Mutating a nanobody against a Caulobacter DUF1488 protein

A glutamate juts from a loop at one side of this binding site, an acidic neighbour to a stretch of largely hydrophobic strands and a helix. It belongs to the target, a DUF1488 domain-containing protein from Caulobacter, of which the sequence here may be a single domain.

Target: MPKYAFRFDVGHRKFRALGTLVFRDDAEAIAAFAALDAEGMAAELWRPDRKRVLATKLANGTTIVVDQAKP

Starting nanobody (VHH): EVQLQASGGGFVQPGGSLRLSCAASGSTFSTKMIGWFRQAPGKEREFVSAIGGSGSGSSYYADSVKGRFTISRDNSKNTVYLQMNSLRAEDTATYYCAPFLVKLFSGDDKYWGQGTQVTVSS

This is the structural model for those sequences.
């Protein structure tokens, strides 16, 4: 199963990760990330094996899925 | 403010199972994401599993435990459970639960409580 990380901006653009999570695919990971309550922190859904941010969460809780330019 | 108490640890042989409980004593348990973390002696605290509040339903697992551990919650009892199966020696640690995952990286020990010891050994 692919590996993912939730990374949180803990101030001054310094991100901390919870470690490595596994989901069936990007769609499941994005849904889980969207449901996450980051309590006012900006956050990113990171996929290490492809070095890509798949989604971001704004400090107000809004989740933005990053447009995949290529399949 | 919610206070969480982890319990259910013990001594078990490799391949065994344990069920941990995280009981809330306060406030808005059903709406809070609850996480399990663990720390072995001499190591940094690491994420194990988390479960979203009511309505979200999402469960989160660290790679090292996916397929072996199952997190669940019972809001009527204000309790989150961690069912740990197929235990291995590397699962030996003190296990903690907490209501907000990111605050746990701040270094503020007042959120962690005493935890519950899990020891997996022959």
């Amino acid at each position: 199963m692919p590996k993912y990380a939730f990374r949180f901006d803990v101030g001054h653009r310094k991100f901390r990760a919870l470690g490595t999570l596994v989901f069936r695919d990007d769609a499941e990971a994005i849904a889980a990330f969207a449901a996450l309550d980051a309590e006012g922190m900006a956050a990113e859904l990171w996929r290490p094996d492809r070095k890509r941010v798949l989604a971001t969460k704004l400090a107000n809780g809004t989740t933005i899925v990053v447009d995949q330019a290529k399949p | 403010e919610v206070q969480l108490q982890a319990s259910g640890g013990g001594f078990v042989q490799p391949g065994g199972s344990l069920r941990l409980s995280c009981a809330a004593s306060g406030s808005t348990f059903s709406t809070k994401m609850i996480g399990w973390f663990r720390q072995a002696p001499g190591k940094e605290r690491e994420f194990v599993s988390a479960i979203g509040g009511s309505g979200s339903g999402s469960s989160y697992y660290a790679d090292s435990v996916k397929g072996r551990f199952t997190i669940s919650r019972d809001n009527s009892k204000n309790t989150v459970y961690l069912q740990m199966n197929s235990l291995r020696a590397e699962d030996t640690a003190t296990y903690y639960c907490a209501p907000f995952l990111v605050k746990l990286f701040s270094g503020d020990d007042k959120y962690w409580g005493q935890g519950t010891q899990v020891t997996v050994s022959s």

Every structure and binding outcome below is computed, and none is measured. Numbering runs sequentially along each chain and follows no antibody scheme.

At the start, the binder's framework supplies much of the interface: Phe47 meets target Leu18 and Leu21, Tyr60 meets target Phe6 and Ala32, and Asp63 forms a salt bridge with target Lys3. Each candidate mutates the parent, meaning the best design so far, and is compared with it.

1. Is p.Ser58Gly + p.Phe100Leu + p.Val102Pro + p.Ser106Arg a good or bad idea for binding? Prediction: bad, binding drops. In the parent, Ser58 in CDR2 grazes target Ala35, and the CDR3 residues being replaced have no lasting contact. The candidate cannot be placed reliably on the target. Proline may distort the loop, but no mutation is tested alone.

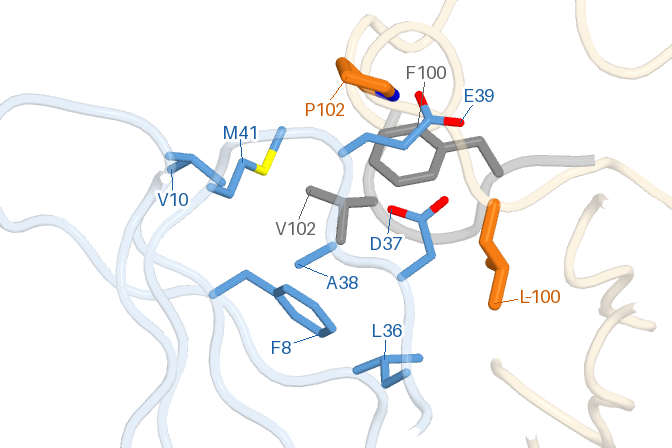
The mutations p.Phe100Leu + p.Val102Pro are overlaid on the parent's pose near target Phe8, Glu39 and Met41, with old side chains gray, new ones orange and target residues blue. These views use one predicted model apiece and draw its polar contacts as dashes; the text follows the consensus of the predictions, so the two can differ.

2. In the model, does p.Lys32Asp + p.Leu101Val + p.Phe105Gln tighten or loosen the complex? Prediction: it loosens it. Binder Lys32 in CDR1 brushes target Glu39, Phe105 rests against target Arg16, and Leu101 is unengaged. No dependable pose emerges afterwards. Putting an acid near a glutamate or removing the aromatic ring could each contribute.

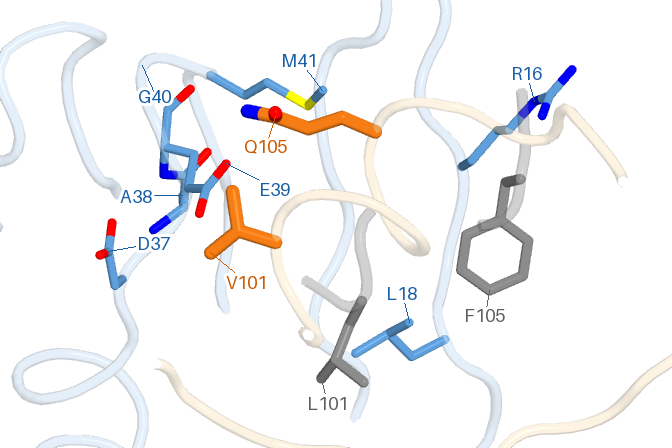
Overlaid on the parent's pose, p.Leu101Val + p.Phe105Gln appears with target Arg16, Leu18 and Glu39.

3. How is binding affected by p.Thr31Ile + p.Ser58Ile + p.Phe100Pro + p.Lys103Trp? Prediction: negatively. Of the residues replaced, only Ser58 touches the target, and lightly. The new pose is uncertain, so contacts do not explain the decline.

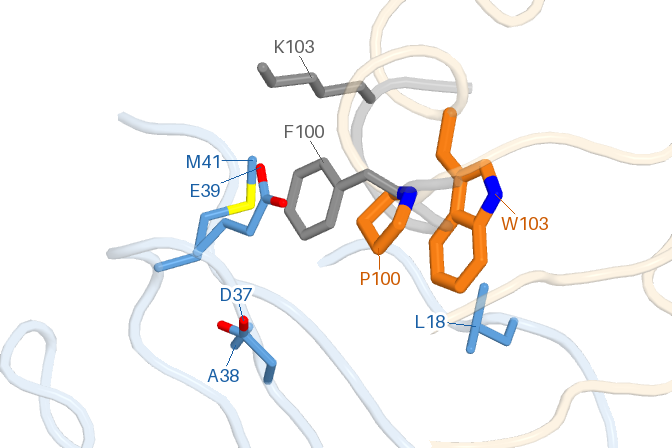
The pair p.Phe100Pro + p.Lys103Trp is superimposed on the parent's pose beside target Leu18 and Glu39.

4. Does the p.Ser58Asn + p.Val102Ala + p.Lys103Ile candidate hold the target more tightly? Prediction: seemingly not, its grip stays similar. Ile103 finds target Leu18, Asn58 skims target Ala32 as well as Ala35, and position 102 stays free. However, binder Phe47 leaves Leu18, and Asp63 loses its salt bridge and its backbone hydrogen bond with target Thr20. Gains and losses may cancel, and the parent stays.

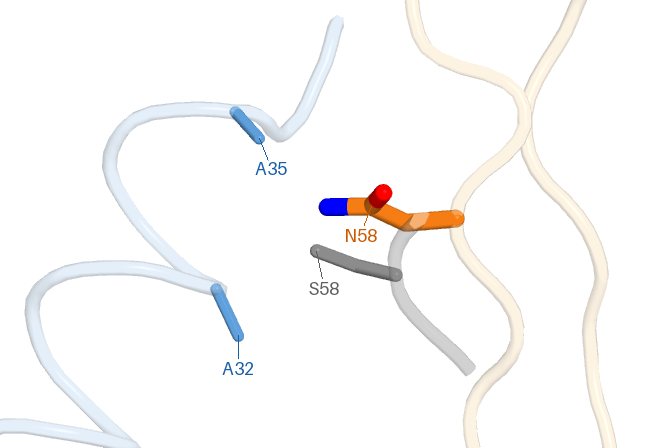
Here p.Ser58Asn is shown with target Ala32 and Ala35.

5. Good idea or bad: p.Ser58Ile + p.Phe100Pro + p.Leu101Lys + p.Val102Ser? Prediction: bad, affinity falls. Only Ser58's faint contact is directly at stake, yet the model finds no convincing placement. Replacing a run of hydrophobic residues may reshape CDR3.

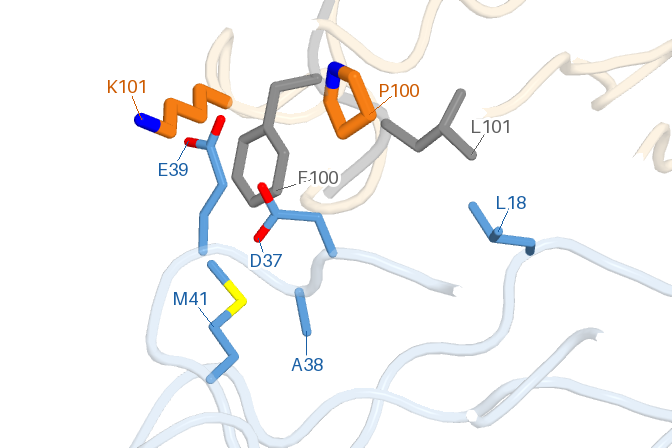
On the parent's pose, p.Phe100Pro + p.Leu101Lys is drawn near target Leu18, Asp37 and Glu39.

6. Is the modelled complex tighter or looser with p.Phe100Leu + p.Val102Ala + p.Phe105Tyr? Prediction: neither, it is about the same. Leu100 reaches target Leu18 where phenylalanine had no partner, the ring at 105 trades target Arg16 for Val10, and position 102 remains unengaged. Rearranging these contacts brings no clear advantage, so the mutations are dropped.

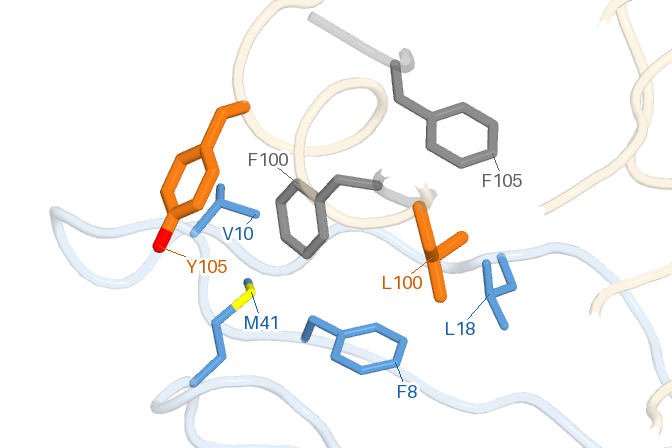
With the old binder laid onto the new pose, p.Phe105Tyr + p.Phe100Leu appears beside target Phe8, Val10 and Leu18.

7. What does p.Lys32Asp + p.Ser58Ala + p.Ser106Leu do to binding? Prediction: it weakens it. The parent's Lys32 and Ser58 touch the target lightly, and Ser106 has no stable contact. The candidate's pose is unreliable. It shares Asp32 with candidate 2, which fits repulsion by the acidic target loop without proving it.

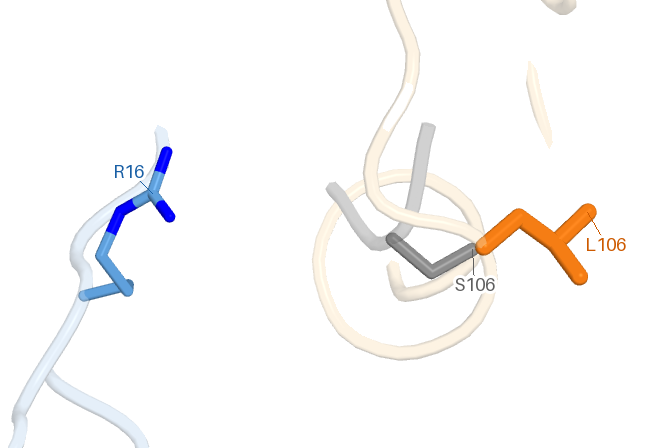
The view shows p.Ser106Leu and target Arg16.

8. Does p.Phe100Arg give a firmer hold? Prediction: seemingly yes, and by a large margin. Phe100 has no regular partner, whereas Arg100 lies against target Glu39. Binder Leu101 gains a hydrogen bond from its backbone to that glutamate, and Tyr60 adds target Leu21 and Leu36. Phe47 loses its packing with Leu21, and binder Lys66 with target Val22. The positive charge probably suits the acidic loop and helps seat CDR3, although no salt bridge is seen. This becomes the parent.

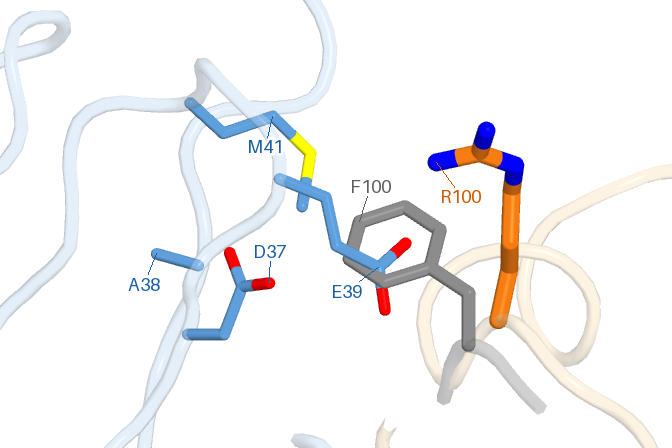
A close-up shows p.Phe100Arg with target Asp37, Ala38, Glu39 and Met41.

9. Is p.Ser58Val + p.Val102Ala + p.Phe105Trp a good or bad move? Prediction: good, affinity rises. Val58 nestles against target Ala32 and Ala35, where serine only grazed the latter. Ala102 keeps valine's backbone bond to target Glu39 and its contact with Met41. In this parent Phe105 covers target Phe8, Val10, Arg16 and Ala17, and tryptophan exchanges Ala17 for Leu18 and Met41. Fuller hydrophobic coverage may outweigh the loss of binder Leu104's packing and Lys66's hydrogen bond, though credit cannot be divided. All three mutations carry forward.

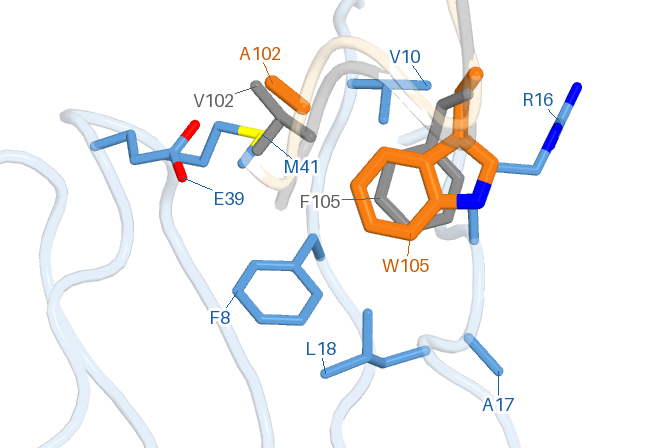
Target Phe8, Val10, Arg16, Leu18, Glu39 and Met41 accompany p.Phe105Trp + p.Val102Ala.

10. Does p.Met33Phe + p.Leu101Lys + p.Ala102Ser + p.Trp105Gly tighten or loosen the computed complex? Prediction: it loosens it greatly. In the parent, Met33 meets target Leu36, Leu101 and Ala102 bond to target Glu39, and Trp105 spans the hydrophobic patch. No trustworthy pose remains. Removing the indole ring is a plausible cause, but it is not isolated.

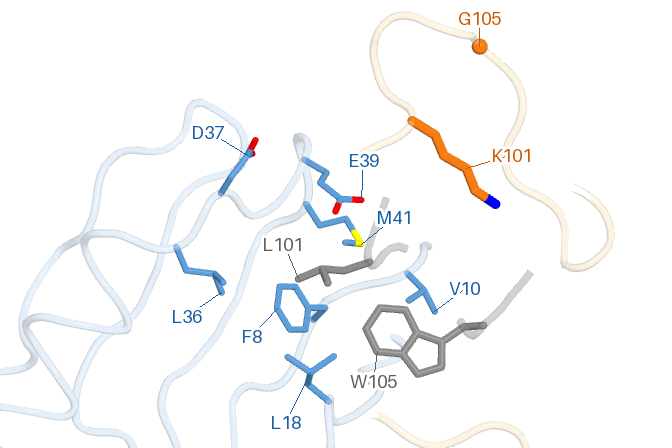
Placed on the parent's pose, p.Trp105Gly + p.Leu101Lys is shown with target Phe8, Val10, Leu18 and Glu39.

11. How does binding respond to p.Ser30Gly + p.Thr31Ile + p.Ala102Arg + p.Lys110Arg? Prediction: positively. Arg102 retains the backbone bond to target Glu39 and the Met41 contact, while its long side chain lies along Glu39 and hydrogen-bonds to that residue's backbone. Binder Lys32 also gains target Asp37. The other mutated positions stay off the interface, making Arg102 the likeliest contributor, though it is untested alone. The whole set joins the parent.

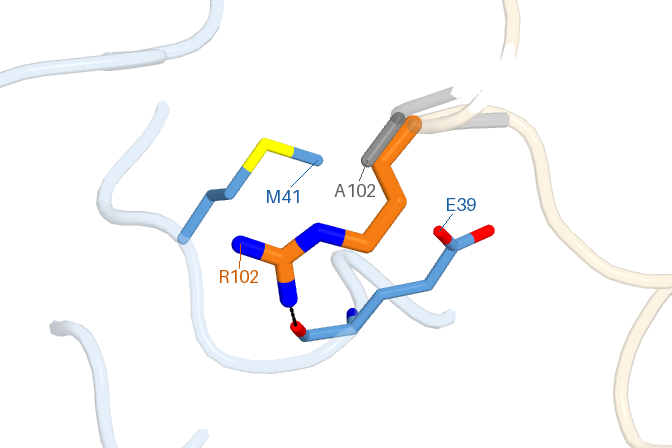
Here p.Ala102Arg sits beside target Glu39 and Met41.

12. Does the p.Leu104Arg candidate cling more tightly? Prediction: seemingly not, its grip loosens sharply. Leu104 only skims target Leu18, yet replacing it leaves the pose unresolved. So faint a contact hardly explains the drop. A charge may be unwelcome near Leu18, or leucine may support the loop's shape.

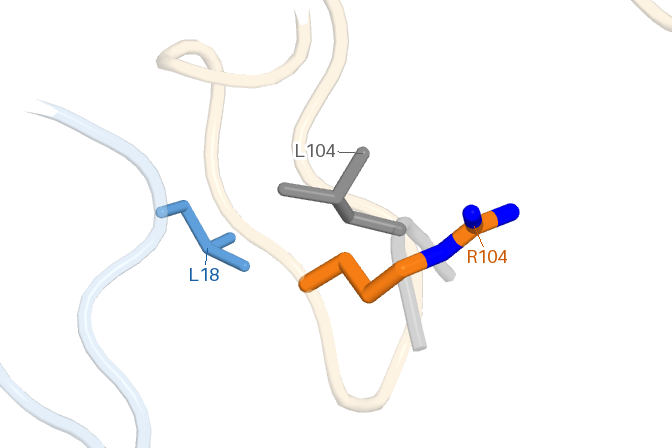
The mutation p.Leu104Arg is drawn with target Leu18.

13. Good or bad for binding: p.Arg100Leu? Prediction: bad, binding drops. Leucine contacts target Phe8 instead of Glu39. Binder Leu101 loses its backbone bond to Glu39, and Lys32 and Met33 leave target Asp37, although Lys66 regains a hydrogen bond to the backbone of target Val22. Together with candidate 8, this suggests that arginine organizes contacts with the acidic loop as phenylalanine and leucine do not.

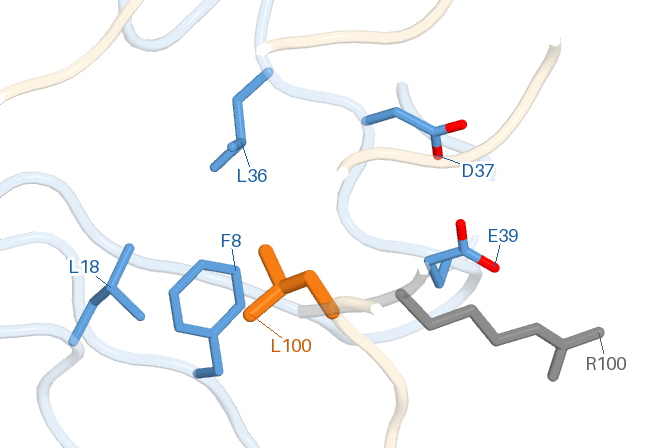
Target Phe8, Leu18, Asp37 and Glu39 are shown around p.Arg100Leu.

14. In the model, does p.Val58Pro tighten or loosen the complex? Prediction: neither, it is essentially unchanged. Proline keeps target Ala35 but gives up Ala32. Either compact nonpolar residue apparently suits this helix surface, and the parent keeps valine.

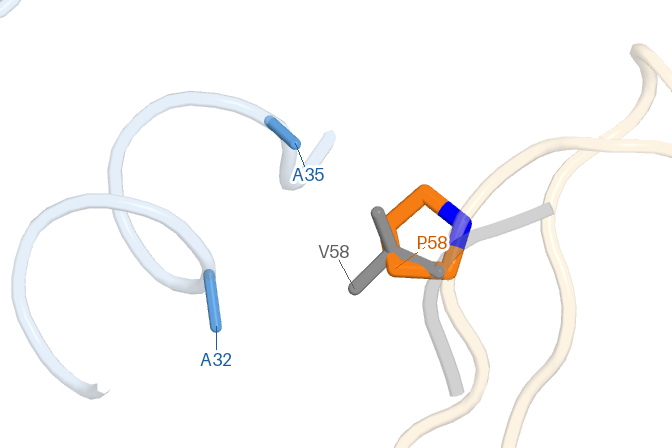
The view pairs p.Val58Pro with target Ala32 and Ala35.

15. How is binding affected by p.Val58Leu + p.Leu101Gly + p.Leu104Ile + p.Trp105Arg? Prediction: very negatively. The parent's Val58 meets the helix, Leu101 links target Leu18 and Glu39, Leu104 grazes Leu18, and Trp105 covers the hydrophobic patch. The candidate has no credible placement. Glycine removes a packing side chain and arginine brings like charge toward target Arg16, so either could hurt.

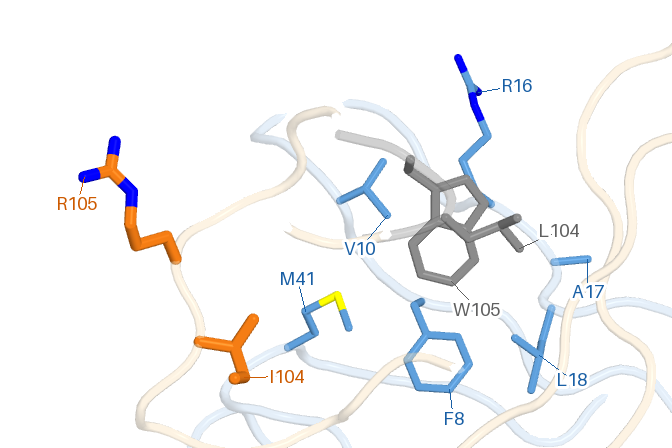
Overlaid on the parent's pose, p.Trp105Arg + p.Leu104Ile appears with target Phe8, Val10, Arg16 and Leu18.

16. Does p.Met33Thr + p.Leu101Ile + p.Arg102Ile + p.Leu104Phe strengthen the hold? Prediction: seemingly not, it weakens greatly. The shorter Thr33 merely brushes target Leu36 and Asp37. Ile101 keeps its backbone bond to target Glu39 but loses its packing. Ile102 adds target Phe8 and Ala38 but lacks arginine's side-chain hydrogen bond, and Phe104 has no stable contact. Binder Trp105 slips off Phe8 and Val10, and Lys32 leaves Asp37. New contacts, including a backbone bond from binder Lys103 to Glu39, apparently cannot compensate.

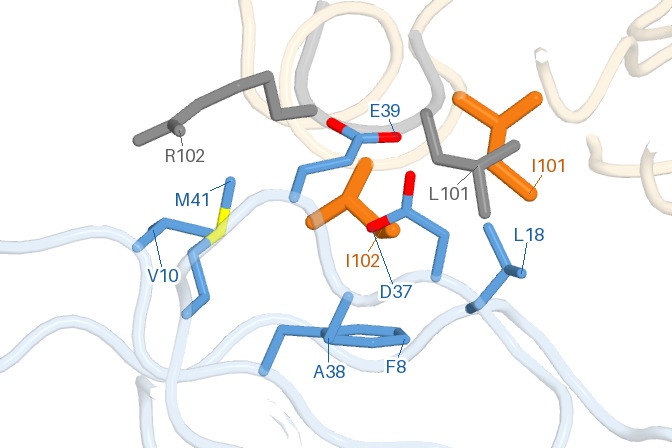
The pair p.Arg102Ile + p.Leu101Ile is shown near target Phe8, Leu18, Glu39 and Met41.

17. Is p.Met33Tyr + p.Leu101Arg + p.Leu104Asn a good or bad idea? Prediction: bad, affinity falls steeply. In the parent, Met33 lies against target Leu36 and Asp37, Leu101 against target Leu18 and Glu39, and Leu104 just reaches Leu18. The new pose is undetermined. Polar replacements may suit these partly hydrophobic surroundings poorly, but their separate effects are unknown.

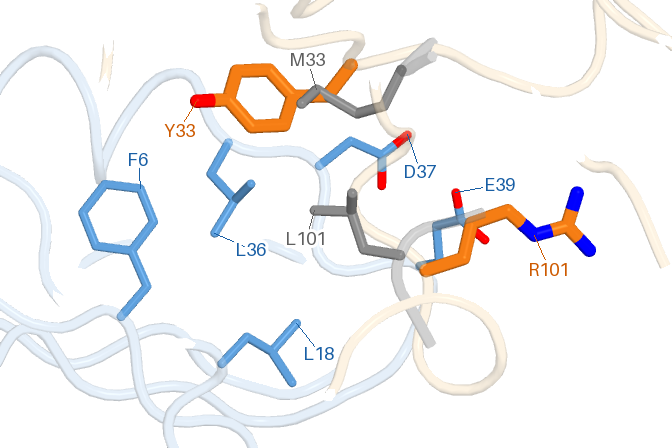
Superimposed on the parent's pose, p.Met33Tyr + p.Leu101Arg is drawn with target Leu18, Leu36, Asp37 and Glu39.

The best design is candidate 11, which has a confidently modelled interface and is predicted to bind far better than the start. It carries p.Ser30Gly + p.Thr31Ile + p.Ser58Val + p.Phe100Arg + p.Val102Arg + p.Phe105Trp + p.Lys110Arg.

Final sequence: EVQLQASGGGFVQPGGSLRLSCAASGSTFGIKMIGWFRQAPGKEREFVSAIGGSGSGVSYYADSVKGRFTISRDNSKNTVYLQMNSLRAEDTATYYCAPRLRKLWSGDDRYWGQGTQVTVSS

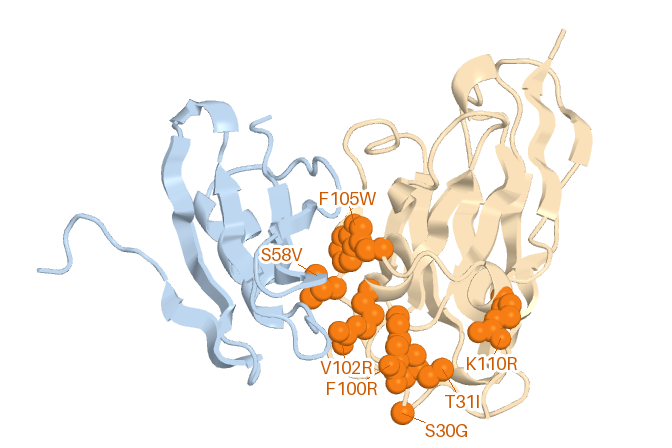
The final complex shows the target in pale blue, the binder in pale orange and side chains that differ from the start as orange spheres.

The predictions favor a binder that wraps target Glu39 with CDR3: arginine at 100, the best-supported choice, probably arginine at 102, and backbone hydrogen bonds from 101 and 102. They also favor a large aromatic at 105 over target Phe8, Val10, Leu18 and Met41, and a compact nonpolar residue at 58 against the helix. Binder Lys32 and Met33 meet the target's Leu36–Asp37 stretch, while framework Phe47, Tyr60 and Asp63 provide packing, hydrogen bonds and the salt bridge to target Lys3.

They argue against arginine at 104 and against giving up Arg100 for a hydrophobic residue. On weaker evidence from combined mutations, they also discourage an acid at 32, proline at 100, replacing Met33 or Leu101, and losing the aromatic ring at 105.